Designing a nanobody against an OmpR/PhoB-type domain

The surface this nanobody covers on its target, an OmpR/PhoB-type domain-containing protein, spans helices, strands and the adjoining loops, and it mixes charged, polar and hydrophobic side chains. Every structure and binding effect described here is a computational prediction, with no measurement behind it.

Target sequence: MAARELCNTSARIQLTAIESLLINTLALSTERICSKQELIAGINKDPVAYSGLEMCLSRLQSKFRAAFDERLFRSVRNRGYCLVQDLKITH

Starting nanobody: QVQLVESGGGLVQPGGSLRLSCAASGSIDYIDTMGWYRQAPGEQRESVASMDDGGNTTYADSVKGRFTISRDNAKNTVALQMNSLKPEDTAVYYCHALIDSGYDFRMYWGQGTQVTVSS

In silico complex, binder last:
Amino acid sequence: MAARELCNTSARIQLTAIESLLINTLALSTERICSKQELIAGINKDPVAYSGLEMCLSRLQSKFRAAFDERLFRSVRNRGYCLVQDLKITH
Amino acid sequence: QVQLVESGGGLVQPGGSLRLSCAASGSIDYIDTMGWYRQAPGEQRESVASMDDGGNTTYADSVKGRFTISRDNAKNTVALQMNSLKPEDTAVYYCHALIDSGYDFRMYWGQGTQVTVSS
């Protein structure tokens, strides 16, 4: 189930299909950490051919910060990326 | 604030070599991926090579075997060794980095350096 919206008590943002899949892949992962390959697979793209993950993470982080003034992602050295927020998923 | 500064571009004959370098400075907690894009006149910007913090590399098919990306994490630098250069490699080359600054997580770009391969 892909998230369509992120919200808190003061703001909401809409998510694209790819953004929803990224969030769900991270939120459902063990330790909430995913490698780049796991994230690319989680958004239904080919890890060998797809080169847009970092740009997508950056843009989604900017959208999140503009709405919530908070961080969404953190890099985990040699592991990948994780969520830094407890997210409420709504549809 | 984060800055990426490229160097090493120039004019070279076909078959020649150039080495590009890029240094990141400023408010940096962690640099994840560093790499290079290029843009020829009238073309879209395309990925050339990238390397993550663990040393995993990705190359465009058009440069495999000719270009080598390397990183010095102690100096926050990335380099691109470009061998067997062809006229088709003529472009502005842009350094990029995905940086966790502690306060933000976003992609940064350099101003670009011109590489011209011409006889």

Numbering is sequential along each chain and follows no antibody scheme. Substitutions are always in the nanobody, whose variable loops are CDR1, CDR2 and CDR3. Each mutant is built from and compared with the baseline, the best design so far.

1. In CDR3, D100 forms a salt bridge with target R71 and a hydrogen bond to the backbone of target S75, Y103 grazes that same arginine, and D104 pairs with target R65. What do D100S, Y103E and D104Q do together? Prediction: The combination is expected to hurt, and the baseline stays. The mutant cannot be placed reliably on the target. Losing two salt bridges is a plausible cause, for which the added glutamate apparently does not compensate.

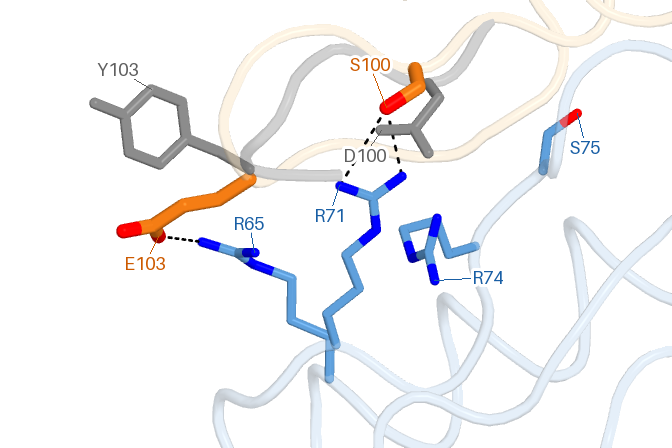
Y103E and D100S, with old side chains in gray, new ones in orange, and target R65, R71, R74 and S75 in blue. Throughout, dashed lines are the polar contacts of just the one model drawn; a bond that most other predictions lack is treated as absent in the text.

2. The ring of F105 in CDR3 rests against target L57, Q61, F73, S75 and Y81. How does F105D fare? Prediction: It is predicted to be deleterious and is dropped. No dependable binding arrangement emerges, probably because a short, charged side chain is costly to bury among largely hydrophobic neighbors.

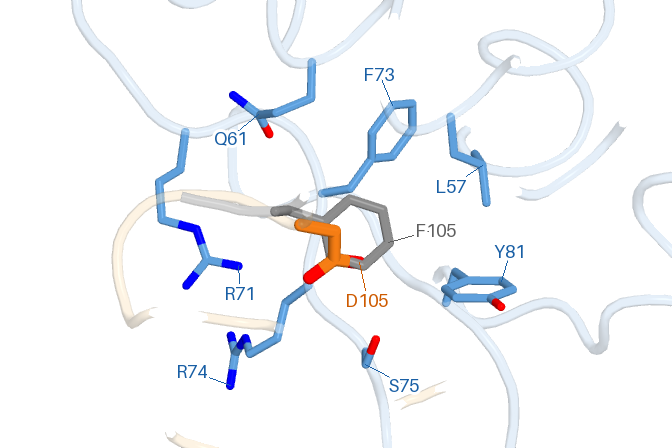
F105D overlaid on the baseline pose, with target L57, Q61, F73, S75 and Y81.

3. What follows from D100A, Y103T and D104S, which put small side chains in place of the acids paired with target R71 and R65 and the tyrosine beside R71? Prediction: Predicted binding is weaker, so the baseline stands. The new contacts are uncertain. As in mutant 1, both acids are gone, which suggests that they matter without isolating either.

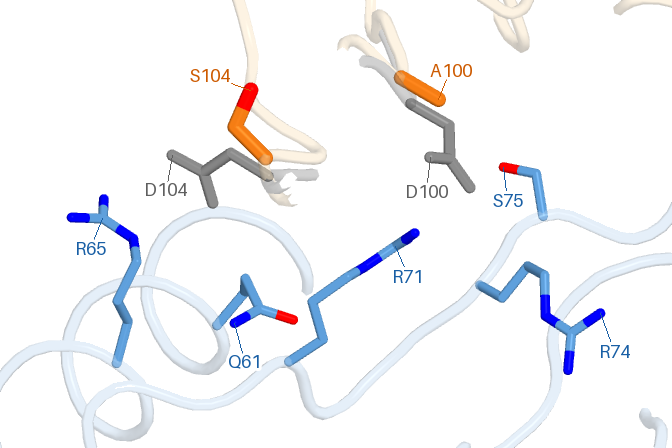
D100A and D104S overlaid on the baseline pose, with target R65, R71 and S75.

4. R106 in CDR3 makes only glancing contact with target S58. Does R106K change anything? Prediction: The substitution is predicted to be neutral and is not kept. Lysine brushes S58 just as lightly, as might be expected when one long, positive side chain replaces another.

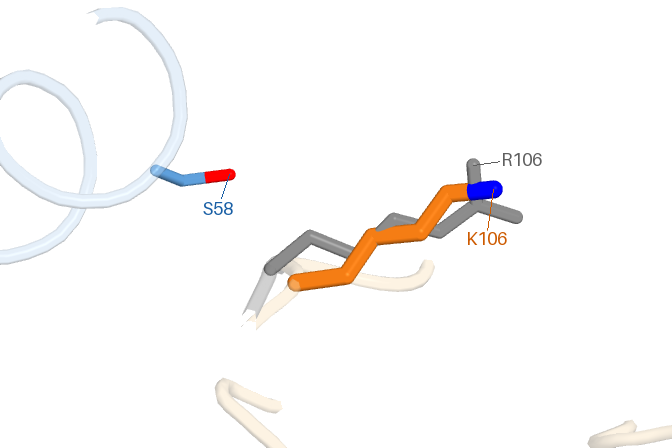
R106K beside target S58.

5. In CDR1, Y30 lies against target S75 and R77, while D32 touches and hydrogen-bonds to target Y81, close to the like charge of target E54. S101 in CDR3 has no steady partner. What is the effect of Y30D, D32A and S101Y? Prediction: The predicted effect is negative, and the mutant is set aside. Its position on the target is unresolved. Losing the ring and the hydrogen bond may outweigh any relief of charge repulsion.

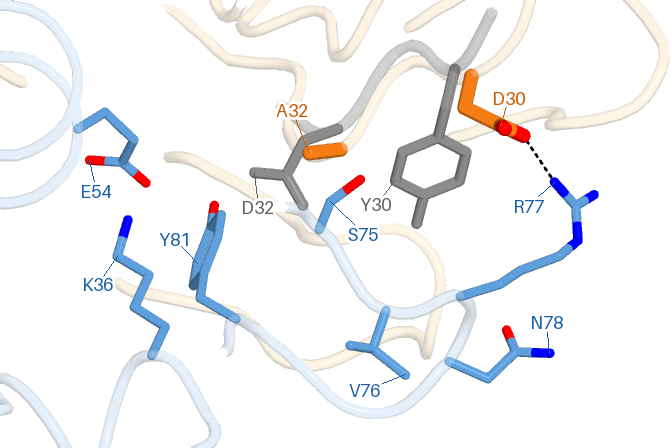
D32A and Y30D, with target E54, S75, R77 and Y81.

6. T33 in CDR1 sits against target E54 and hydrogen-bonds to it, D53 in CDR2 skims target R77 and N78, and D104 pairs with target R65. How do T33V, D53S and D104G compare? Prediction: They are predicted to be damaging and are discarded. No clear pose results. Valine lacks threonine's hydroxyl and glycine cannot form a salt bridge, so either loss could contribute.

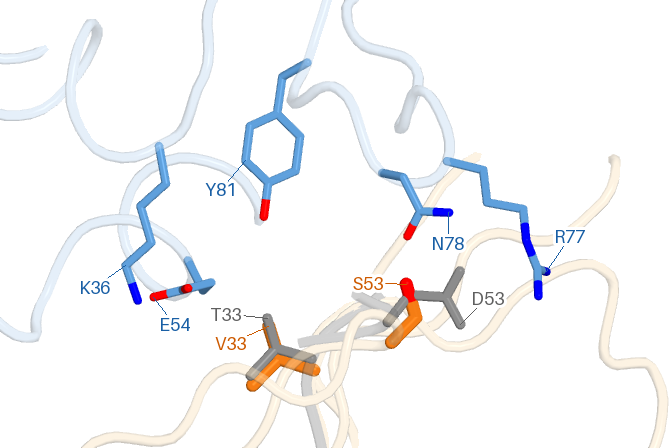
T33V and D53S, with target E54, R77 and N78.

7. Y103 only grazes target R71. What happens when Y103F removes its hydroxyl? Prediction: Predicted binding is about the same, and tyrosine stays. F103 makes a hydrogen bond to target R65 through its backbone, an interaction that needs no hydroxyl, so that group seems dispensable.

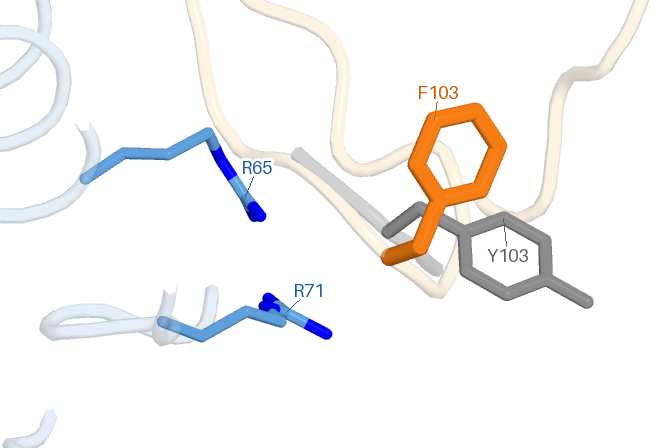
Y103F, with target R65 and R71.

8. Y30 lays its ring against target S75 and R77. What does the smaller ring of Y30H do there? Prediction: It is predicted to be tolerated, with no clear gain, and the baseline is unchanged. Histidine keeps both contacts and adds a hydrogen bond to S75, suggesting that either ring can cover this patch.

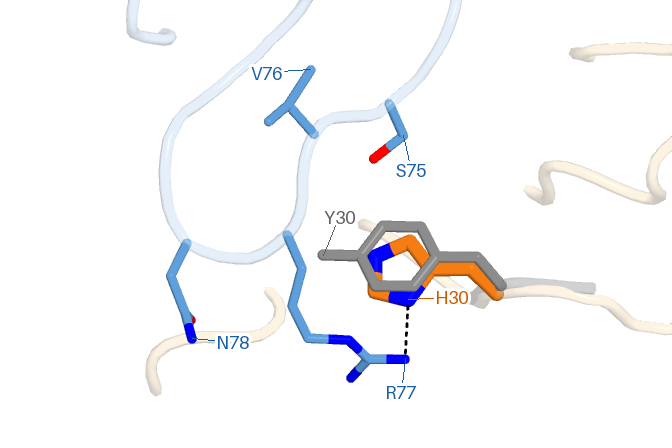
Y30H, with target S75, V76, R77 and N78.

9. G54 in CDR2 barely reaches target N78, L98 in CDR3 leans on target E54 and Y81, and F105 occupies the patch around target L57, F73 and Y81. What comes of G54I, L98K and F105R? Prediction: The set is expected to hurt and is not adopted. The mutant has no well-defined placement, perhaps because two hydrophobic contact residues have become charged.

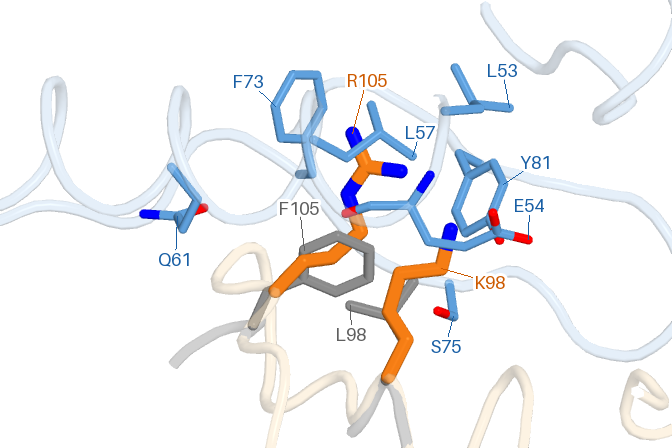
F105R and L98K overlaid on the baseline pose, with target E54, L57, F73 and Y81.

10. Y30 covers target S75 and R77, L98 meets target E54 and Y81, and the backbone of G102 in CDR3 hydrogen-bonds to target R71. How does the interface respond to Y30N, L98I and G102S? Prediction: Predicted binding weakens, and the baseline holds. Without a trustworthy pose the cause is open: the missing ring, isoleucine's different branching and the loss of glycine's flexibility are all candidates.

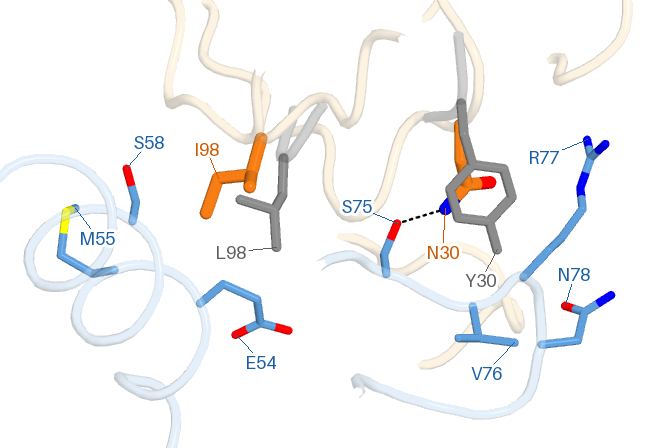
Y30N and L98I, with target E54, M55, S75 and R77.

11. R106 lightly touches S58 on a target helix. What if R106L puts a shorter, uncharged side chain there? Prediction: The substitution is predicted to be strongly beneficial, and this mutant becomes the baseline. Leucine nestles against target S58, Q61 and S62. Elsewhere, D100 gains packing and a hydrogen bond with target S75, and D104 gains a hydrogen bond to target Q61, while L98 loses contact with target Y81 and F105 with target L57 and Q61. Since lysine changed little, a compact nonpolar group probably fits this helix better than a long cation.

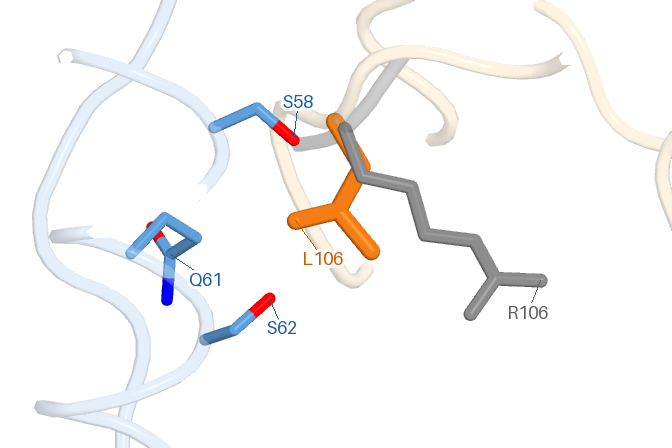
R106L, with target S58, Q61 and S62.

12. G102 bonds through its backbone to target R71, F105 now contacts target F73, S75 and Y81, and L106 lies on target S58, Q61 and S62. Where do G102Q, F105Y and L106Q lead? Prediction: The predicted effect is strongly negative, and none is retained. The complex cannot be modelled with confidence. Added polarity at two packing positions, or strain where the glycine was, could be responsible.

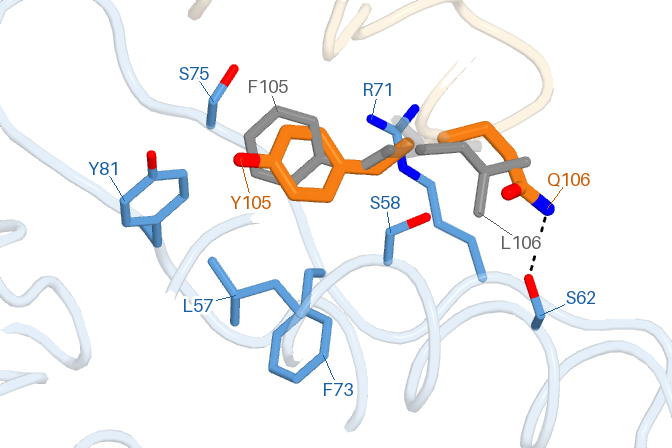
F105Y and L106Q, with target S58, S62, F73 and Y81.

13. Y30 still rests on target S75 and R77. How does Y30P affect the design? Prediction: It is predicted to be highly damaging, so tyrosine remains. No reliable pose is found. Because histidine was tolerated, the likely problem is the loss of a flat aromatic surface, proline's restriction of the CDR1 backbone, or both.

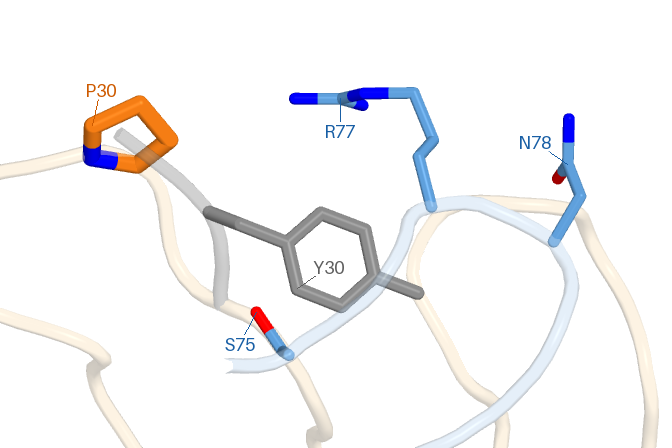
Y30P, with target S75, R77 and N78.

14. N56 and T58 in CDR2 have no lasting contact with the target, whereas F105 touches target F73, S75 and Y81. What do N56S, T58N and F105M bring? Prediction: Together they are predicted to be advantageous, and all three enter the baseline. Methionine keeps those partners and also reaches target L57, and L98 regains target Y81. S56 and N58 make no steady contact. A flexible hydrophobic chain may fit the patch better than a rigid ring, although F105M is not tested alone.

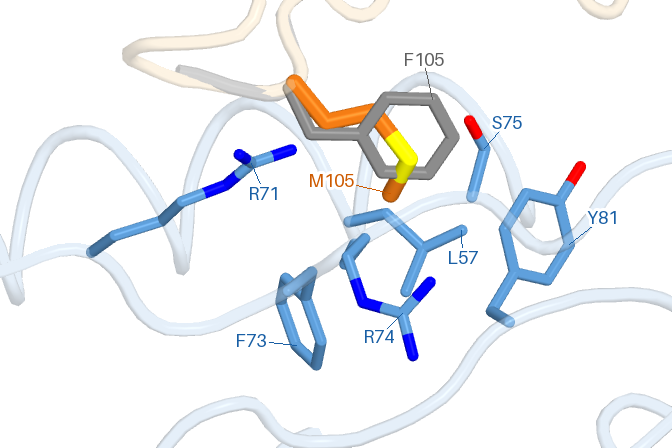
F105M, with target L57, F73, S75 and Y81.

15. D52 in CDR2 has no steady partner on the target. Does lengthening it with D52E matter? Prediction: The predicted effect is neutral, and aspartate is retained. Glutamate reaches target K36 and forms a salt bridge. The cost of ordering and partly dehydrating two flexible charged groups may cancel their attraction.

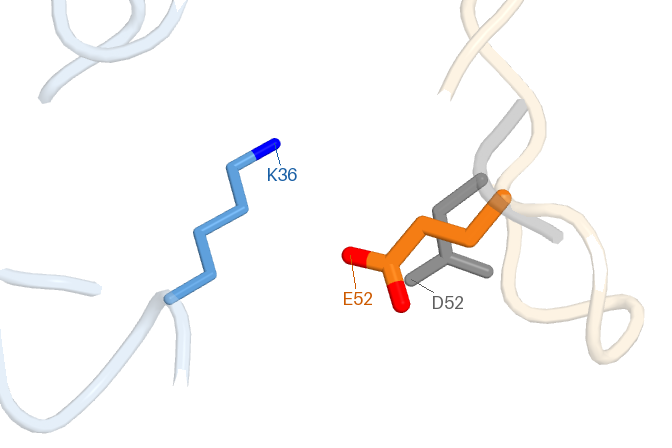
D52E beside target K36.

16. D32 touches and hydrogen-bonds to target Y81 near the negative charge of target E54, D53 skims target N78, and S101 has no regular contact. What results from D32N, D53N and S101T? Prediction: The trio is expected to help and is carried into the baseline. N32 stays against Y81 and now hydrogen-bonds to target S75, while the nanobody's N58 gains a hydrogen bond to the backbone of target V48. N53 and T101 have no steady partners. Relief of repulsion from E54 is a reasonable explanation, but no single substitution can be credited.

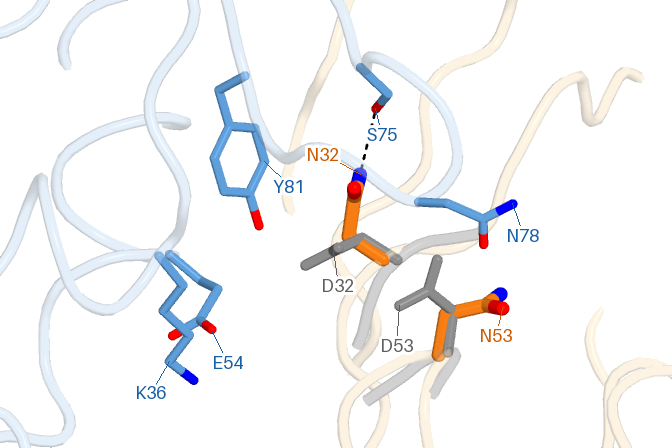
D32N and D53N, with target E54, S75, N78 and Y81.

17. D29 in CDR1 hydrogen-bonds through its backbone to target R77. What does D29S do? Prediction: Predicted binding is essentially unchanged, and the baseline keeps D29. Serine makes the same backbone bond, so the side chain seems to contribute little.

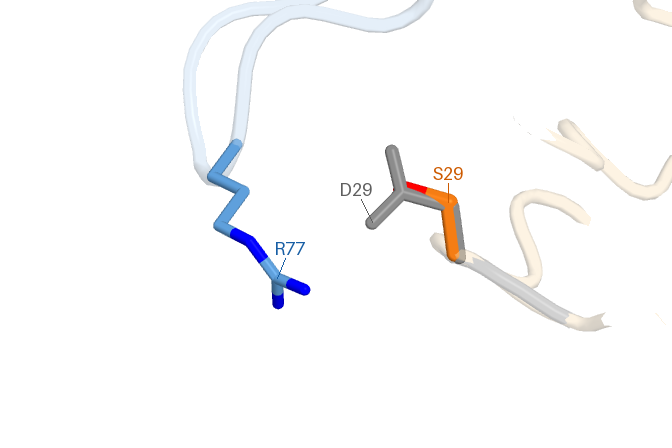
D29S beside target R77.

18. D104 lies against target Q61, hydrogen-bonds to it and forms a salt bridge with target R65. How does D104G fare on its own? Prediction: It is predicted to be deleterious and is left out. Glycine only brushes target Q61, R71 and F73. Target R71 loses its salt bridge with D100 and its hydrogen bond with G102, and N58 releases target V48, although framework Y37 gains contact with target M55. Beyond making its own contacts, D104 appears to hold the loop in place.

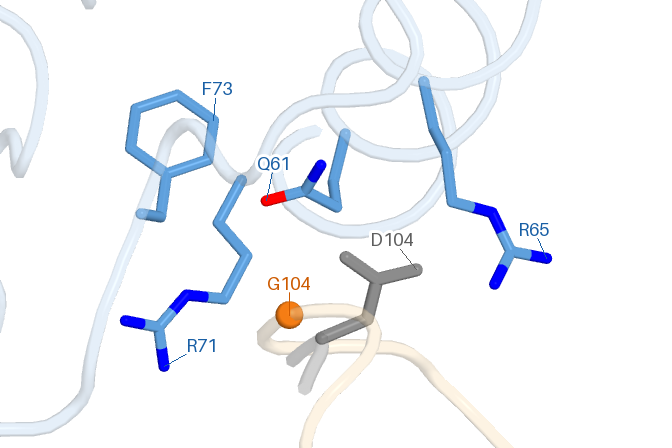
D104G, with target Q61, R65, R71 and F73.

19. L98 contacts target E54 and Y81, D100 pairs with target R71 while touching and hydrogen-bonding to target S75, and Y103 now rests on target R65 and bonds to it through the backbone. What happens with L98K, D100T and Y103S? Prediction: Predicted binding is far weaker, and the baseline stays. No convincing arrangement emerges. A charge at a packing position, a lost salt bridge and a missing ring may each play a part.

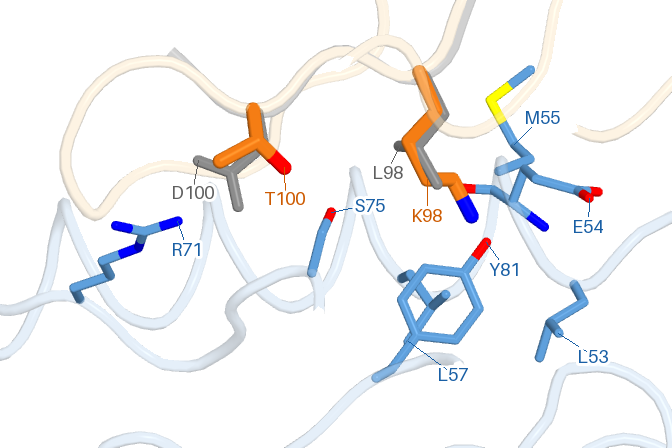
L98K and D100T overlaid on the baseline pose, with target E54, R71, S75 and Y81.

The best design overall is mutant 16, which carries D32N, D53N, N56S, T58N, S101T, F105M and R106L. Its interface is modelled with confidence, and its predicted binding is far stronger than that of the starting nanobody.

Final nanobody: QVQLVESGGGLVQPGGSLRLSCAASGSIDYINTMGWYRQAPGEQRESVASMDNGGSTNYADSVKGRFTISRDNAKNTVALQMNSLKPEDTAVYYCHALIDTGYDMLMYWGQGTQVTVSS

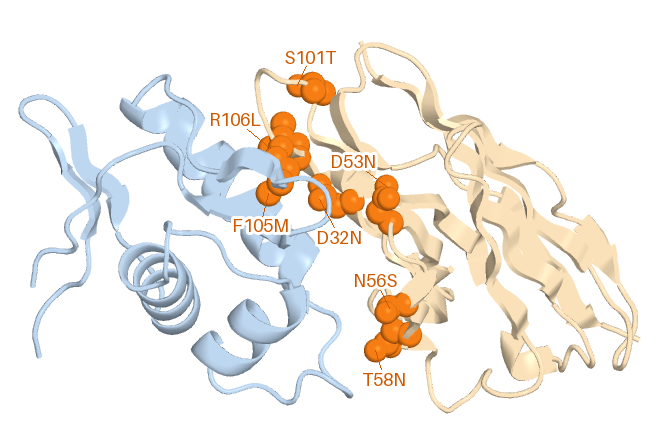
The final complex, with the target in pale blue, the nanobody in pale orange and side chains that differ from the start as orange spheres.

For this target, the predictions favor a CDR3 that combines hydrophobic packing with well-placed acids. The clearest gain comes from leucine at 106, against target S58, Q61 and S62. Methionine at 105 covers target L57, F73 and Y81, with L98 alongside on target E54 and Y81. The acids D100 and D104 meet target R71 and R65, though only D104 is tested alone. M107 and framework W109 lie on target E54 and M55, respectively, and are never varied.

In CDR1, the predictions favor an aromatic ring at 30 against target S75 and R77. More tentatively, they favor a neutral polar residue at 32 and a hydrogen-bonding threonine at 33, both near target E54. They argue against proline at 30, glycine at 104 and aspartate at 105, and the combined mutants cast doubt on positive charges at 98 or 105 and on replacing G102. An extra hydrogen bond or salt bridge, as at nanobody positions 30 and 52, does not by itself ensure stronger predicted binding.